The starting design was an 82-residue minibinder that laid its third strand along an Mth938-like domain-containing protein, joining it through backbone hydrogen bonds.

Target sequence: MELVLDKPEGYLFIRRQADDSITVMDRTLRRSFILARRQLLEDWPITHAGQLDAALAAPIMALKPELVLLGTGPTQIFPSSDVLALFVDQGIGVEVMSNASAARTHGLLAAEGRQVVAAFILAEPSRPGE

Starting binder sequence: MTLKEFKEKYGPILTFKIEGNLIFMLYPFEAPSKEEPGAKDQPIFRVRQRLSNPNPTEEEKVDALLEMLKRAKEVAKEIAAQ

Computed backbone of the complex, before any changes:
């Protein structure tokens, strides 16, 4: 039996996860982002799952995903049924979970070569002086 | 346990592939980050085993998968405790 740590090649991987940040490759992200196999979309202006609507879902839909992992922060927060219906109507699977669970699940699916899109919602960081 | 039952039970936490008498497994885990206290690193084990039987039975394949998972969990726990 051989057991080794995987060395991710050919896809963007999550190296580290915390409640207020996620590190993709060598970049620590403190604002919400969308992660495809070879694309990192950083300008995703959502800070809570309750804000998700058709306009905010559009960048995810444009990637034509088979499966979406939706990380909603420290805990699972379901978006509206109207928004989930947008994905279902396009035949897109959506799994809603905490950011920690989404990061683990992304690591598993990406390492096996799956074309998954993971969207991570991070709350707005505290302002200086608060 | 069958291969189907194994996949249903453990599919949320691992993937595996069987090619003849070679078994491959990917096992992601979390370990406390030494670089950022309060953060968790997201490493993945790649596990490989060649069975001595060149035409393994389903039972031999499942037993090997369970052994590989047990070993991966043990090593992951040791890493997390460091």
């Amino acid at each position: 039996m051989e057991l080794v740590l995987d060395k991710p090649e050919g896809y963007l991987f999550i190296r580290r996860q915390a409640d207020d940040s996620i590190t993709v490759m060598d970049r620590t992200l403190r604002r919400s982002f969308i992660l495809a196999r070879r694309q990192l979309l950083e300008d995703w202006p959502i800070t809570h799952a309750g804000q998700l609507d058709a306009a905010l879902a559009a960048p995810i839909m444009a990637l034509k995903p088979e499966l979406v992992l939706l990380g909603t922060g420290p805990t699972q927060i379901f978006p509206s049924s109207d928004v989930l219906a947008l994905f279902v109507d396009q035949g897109i699977g959506v799994e809603v979970m905490s950011n920690a669970s989404a990061a683990r699940t992304h690591g598993l699916l990406a390492a096996e070569g799956r074309q998954v899109v993971a969207a991570f919602i991070l709350a707005e960081p505290s302002r200086p002086g608060e | 346990m069958t291969l189907k039952e194994f996949k249903e039970k453990y599919g949320p936490i691992l993937t595996f592939k069987i090619e003849g008498n070679l078994i491959f497994m990917l096992y992601p885990f979390e370990a406390p980050s030494k670089e950022e206290p309060g953060a968790k690193d997201q490493p993945i084990f790649r596990v490989r085993q060649r069975l001595s039987n060149p035409n393994p039975t389903e039972e031999e394949k499942v037993d090997a998968l369970l052994e590989m998972l047990k070993r991966a969990k043990e090593v992951a726990k040791e890493i997390a405790a460091q």

Binder residues 40 to 48 paired with target Gln17, Arg15, Asp6, Val4 and Glu2. An acidic binder loop gathered around target Arg16, while the first two strands rested against the target helix bearing Leu108 and Glu112. All structures here were predicted, and every verdict on binding came from computed assessments of their interfaces rather than from measurement.

## Step 1: Positions 42 and 49

With tyrosine in place of Gln42 and isoleucine in place of Gln49, the predicted effect on the binder was strongly negative. Tyr42 reached target Arg104 and hydrogen-bonded to Gln17, but lost the backbone bond to Arg15. Ile49 kept the contact with target Met1. The bulky ring may have disturbed the strand pairing, although neither replacement was tested alone here.

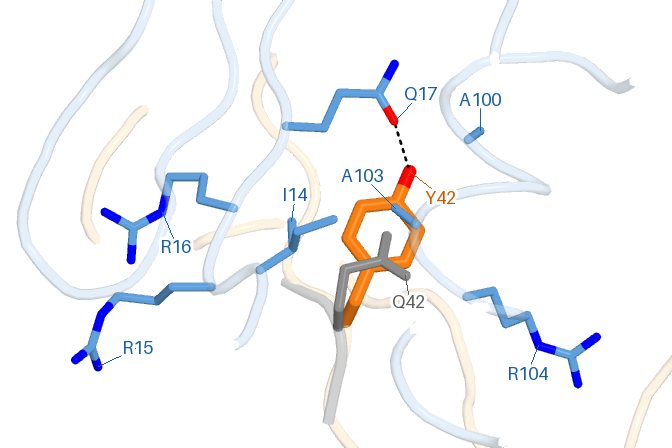
Tyrosine (orange) in place of Gln42 (gray), with target residues in blue, including Arg15, Gln17 and Arg104. Here and below, any dashes link polar atoms that lie close in one sampled model; a bond that most other predictions lack is treated as absent in the text.

## Step 2: Positions 26 and 29

Glutamate in place of Leu26, together with tryptophan in place of Phe29, had a strongly negative predicted effect. Leu26 had rested against target Ala111 and Glu112, and Phe29 against target Leu5. The variant could not be placed reliably, so its contacts were unknown. Repulsion from Glu112 and crowding near Leu5 were both plausible causes.

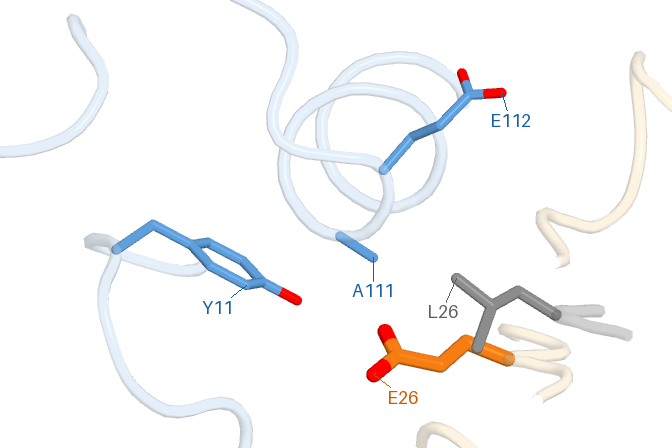
Glutamate in place of Leu26, with target Tyr11, Ala111 and Glu112.

## Step 3: Positions 35 and 67

The predicted effect of glutamine in place of Glu35 and tryptophan in place of Glu67 was neutral. In the loop, a salt bridge to target Arg16 became a hydrogen bond. On the binder's second helix, Trp67 only grazed target Met1, which the glutamate had lain against. Neither charge appeared essential.

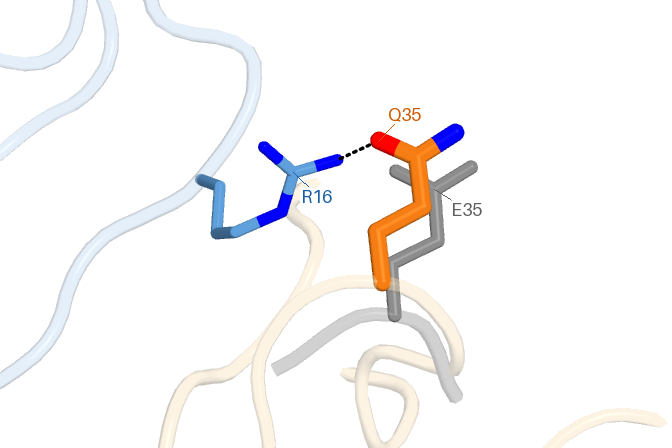
Glutamine in place of Glu35, with target Arg16.

## Step 4: Position 12

Asparagine in place of Pro12 left the prediction essentially unchanged. This loop proline had made no steady contact, and asparagine merely brushed target Arg104 and Leu108. Binder Glu35 and Glu36 lost their packing against target Arg16 at no evident cost.

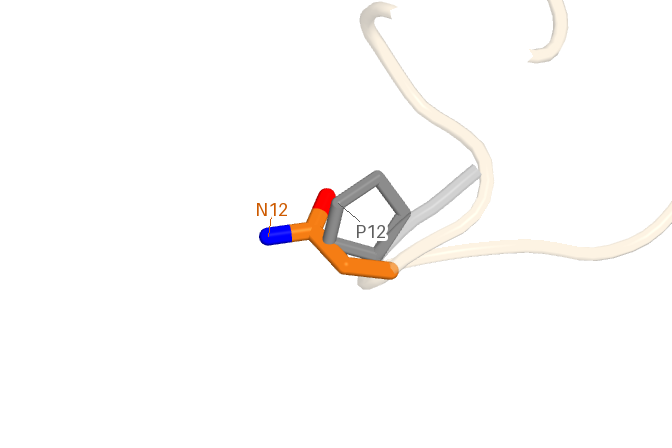
Asparagine in place of Pro12, with no target residue near enough to be drawn.

## Step 5: Position 43

Glutamate in place of Pro43 had a positive predicted effect, and this design became the baseline. Both side chains scarcely reached target Leu5, so the contacts did not explain the gain. Proline lacks an amide hydrogen and restricts the backbone, and its removal may have let the third strand adopt a more regular shape.

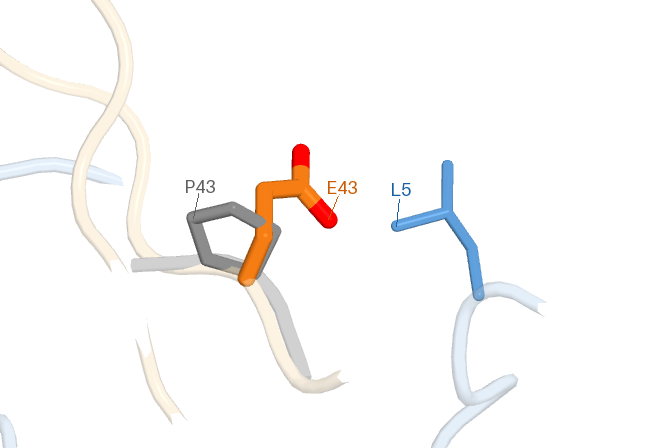
Glutamate in place of Pro43, with target Leu5.

## Step 6: Position 42

For glutamate in place of Gln42, the predicted effect was strongly negative. In the new baseline, glutamine lay against target Ile14, Arg15 and Arg16. Glutamate retained only the contact with Arg15, including the backbone bond. Since the two side chains are similar in shape, the likely cost was a charge partly shielded from water near Ile14.

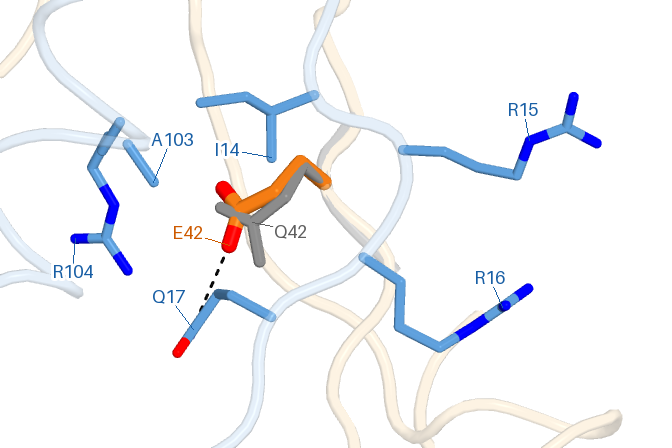
Glutamate in place of Gln42, with target residues including Ile14, Arg15 and Arg16.

## Step 7: Position 71

Lysine in place of Arg71 was neutral in the prediction. Either residue reached from the binder's second helix to target Met1, suggesting that a long side chain sufficed without arginine's guanidinium group.

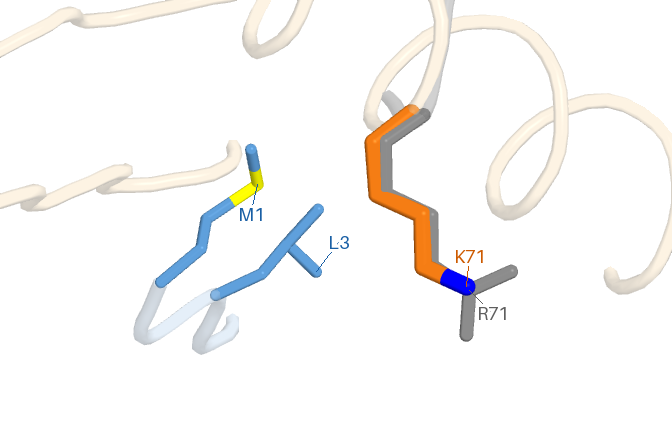
Lysine in place of Arg71, with target Met1 and Leu3.

## Step 8: Positions 40 and 42

This step combined tyrosine in place of Lys40 with leucine in place of Gln42. The predicted effect was positive, and both replacements joined Glu43 in the baseline. Tyr40 preserved the backbone bond to target Gln17. Leu42 kept the backbone bond to target Arg15 and the contact with Ile14, but now met Ala103 instead of lying along Arg15 and Arg16. A nonpolar side chain plausibly suited Ile14 and Ala103, though the gain belonged to the pair of replacements.

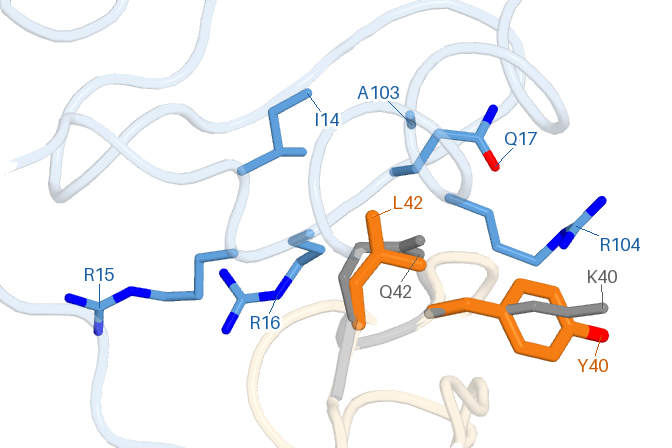
Leucine in place of Gln42 and tyrosine in place of Lys40, with target residues including Ile14, Gln17 and Ala103.

## Step 9: Position 42

Tyrosine in place of Leu42 gave a negative predicted effect. It retained leucine's contacts, spread onto target Arg15, Arg16, Gln17 and Arg104, and hydrogen-bonded to Gln17. Wider contact thus did not mean a better design. The ring may have been too large to sit comfortably, even with the backbone bond intact.

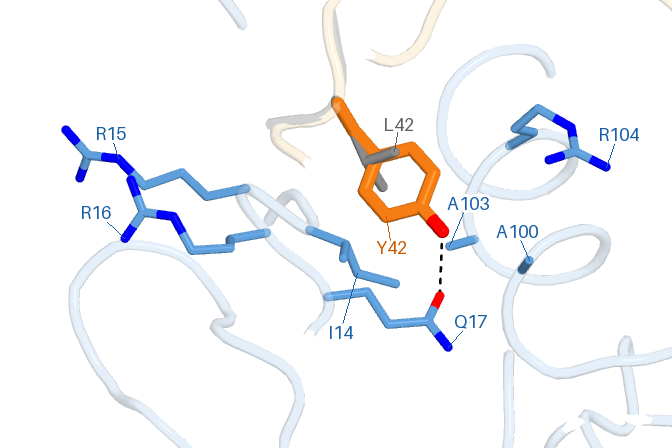
Tyrosine in place of Leu42, with target residues including Ile14, Gln17, Ala103 and Arg104.

## Step 10: Position 42

With asparagine in place of Leu42, the predicted effect was negative. Asparagine formed hydrogen bonds to target Gln17 and the backbone of Ile14, but gave up the nonpolar contact with Ile14 and Ala103. Polar groups must shed water to form such bonds, which probably made this a poor exchange.

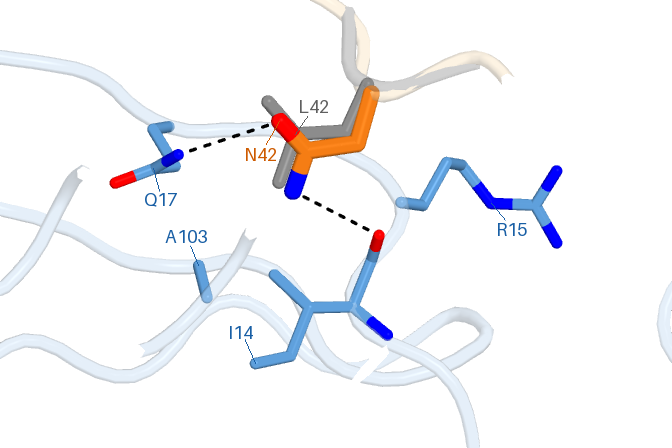
Asparagine in place of Leu42, with target Ile14, Arg15, Gln17 and Ala103.

## Step 11: Position 39

Serine in place of Ala39 made no appreciable difference to the prediction. Both small loop residues sat against target Arg16, and the added hydroxyl found no hydrogen-bond partner on the target.

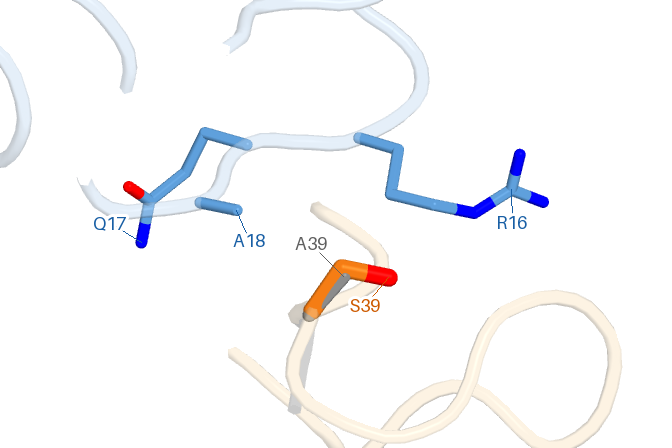
Serine in place of Ala39, with target Arg16, Gln17 and Ala18.

## Step 12: Positions 15 and 49

Arginine in place of Thr15 and leucine in place of Gln49 together had a neutral predicted effect. On the binder's first strand, arginine still touched target Leu108 and Glu112, trading threonine's hydrogen bond to Glu112 for a salt bridge. Leu49 stayed against target Met1. The cost of ordering a flexible arginine may have offset any electrostatic gain.

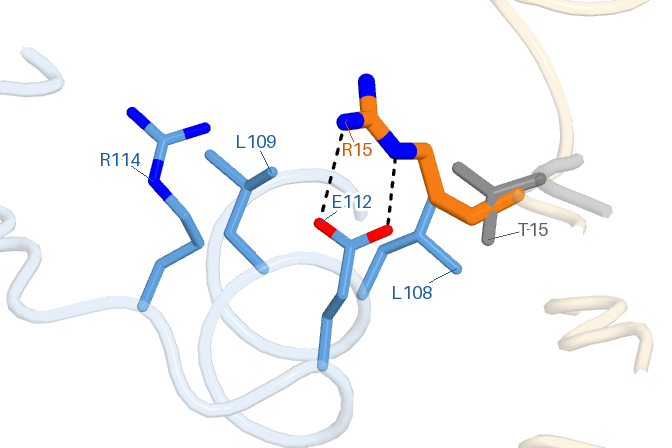
Arginine in place of binder Thr15, with target Leu108, Leu109, Glu112 and Arg114.

## Step 13: Position 49

The predicted effect of methionine in place of Gln49 was neutral. The contact with target Met1 persisted, and making this end of the third strand more hydrophobic seemed to offer little.

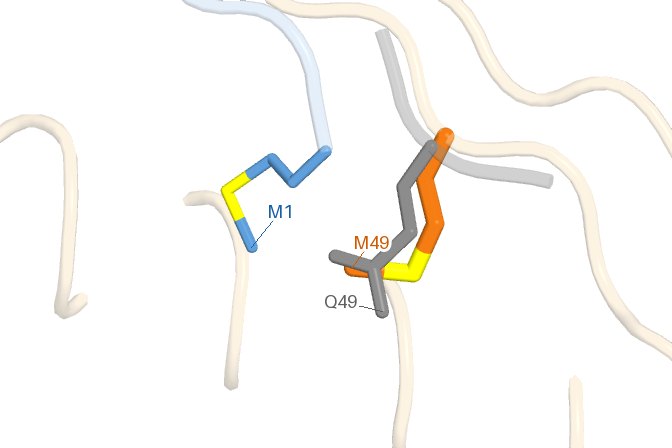
Methionine in place of Gln49, with target Met1.

## Step 14: Position 26

Tyrosine in place of Leu26 produced a negative predicted effect. From the binder's second strand, leucine had spanned target Leu108, Ala111 and Glu112, whereas tyrosine met only Ala111. The long, flat ring apparently followed the helix surface less well than a compact, branched side chain.

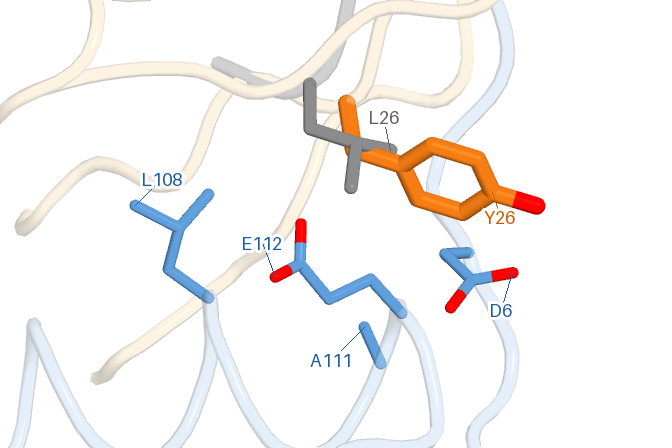
Tyrosine in place of Leu26, with target Asp6, Leu108, Ala111 and Glu112.

## Step 15: Position 41

Glutamate in place of Asp41 left the prediction about where it was. The longer acid kept the salt bridge to target Arg16 and also leaned against that residue, so either length appeared to position the charge adequately.

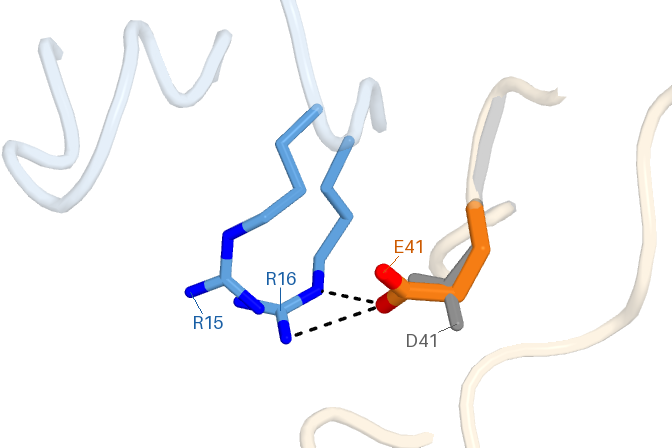
Glutamate in place of Asp41, with target Arg15 and Arg16.

## Step 16: Positions 42 and 48

When tyrosine in place of Leu42 was paired with phenylalanine in place of Arg48, the predicted effect was negative. Tyr42 made the same broad contacts as in step 9. Phe48 lay against target Glu2 and kept the backbone bond, but lost the salt bridge. Because the tyrosine had been unfavorable by itself, the value of that salt bridge remained unresolved.

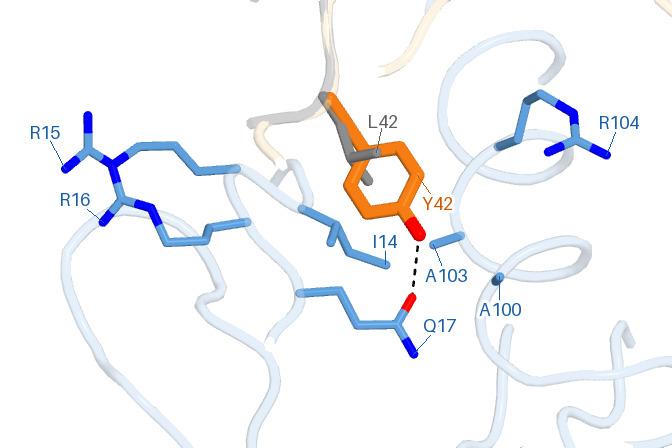
Tyrosine in place of Leu42, with target residues including Ile14, Arg15, Gln17 and Ala103.

## The resulting design

The best design was the baseline from step 8, carrying Tyr40, Leu42 and Glu43. It was predicted to be far better than the start, and its interface was modelled with confidence.

Final binder sequence: MTLKEFKEKYGPILTFKIEGNLIFMLYPFEAPSKEEPGAYDLEIFRVRQRLSNPNPTEEEKVDALLEMLKRAKEVAKEIAAQ

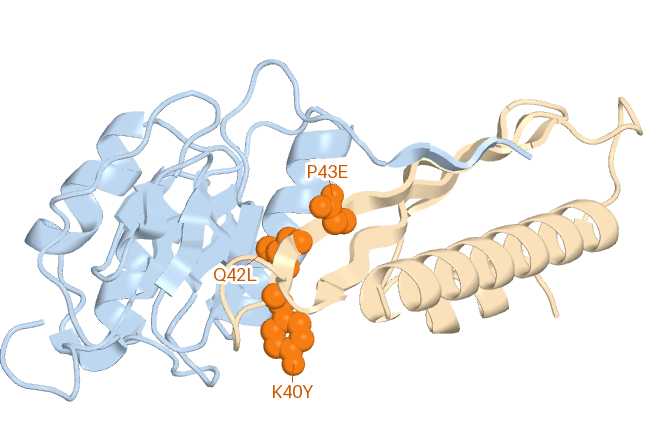
The whole final complex, with the target in pale blue, the binder in pale orange and side chains that differ from the start as orange spheres.

Against this target, the predictions favored a binder strand making backbone hydrogen bonds through positions 40, 42, 44, 46 and 48, with glutamate preferred to proline at 43. Along it, Ile44, Phe45 and Val47 covered the target's N-terminal segment and Arg46 formed a salt bridge with target Asp6, although these residues were never varied.

The clearest side-chain preference was for compact, nonpolar leucine, both at binder position 42, against target Ile14 and Ala103, and at position 26, against the target helix. Either acid served at binder position 41 opposite target Arg16, and binder positions 12, 15, 35, 39, 49, 67 and 71 tolerated the replacements tried. The predictions argued against tyrosine at 26 or 42 and against glutamate or asparagine at 42, even where a replacement added hydrogen bonds or touched more of the target.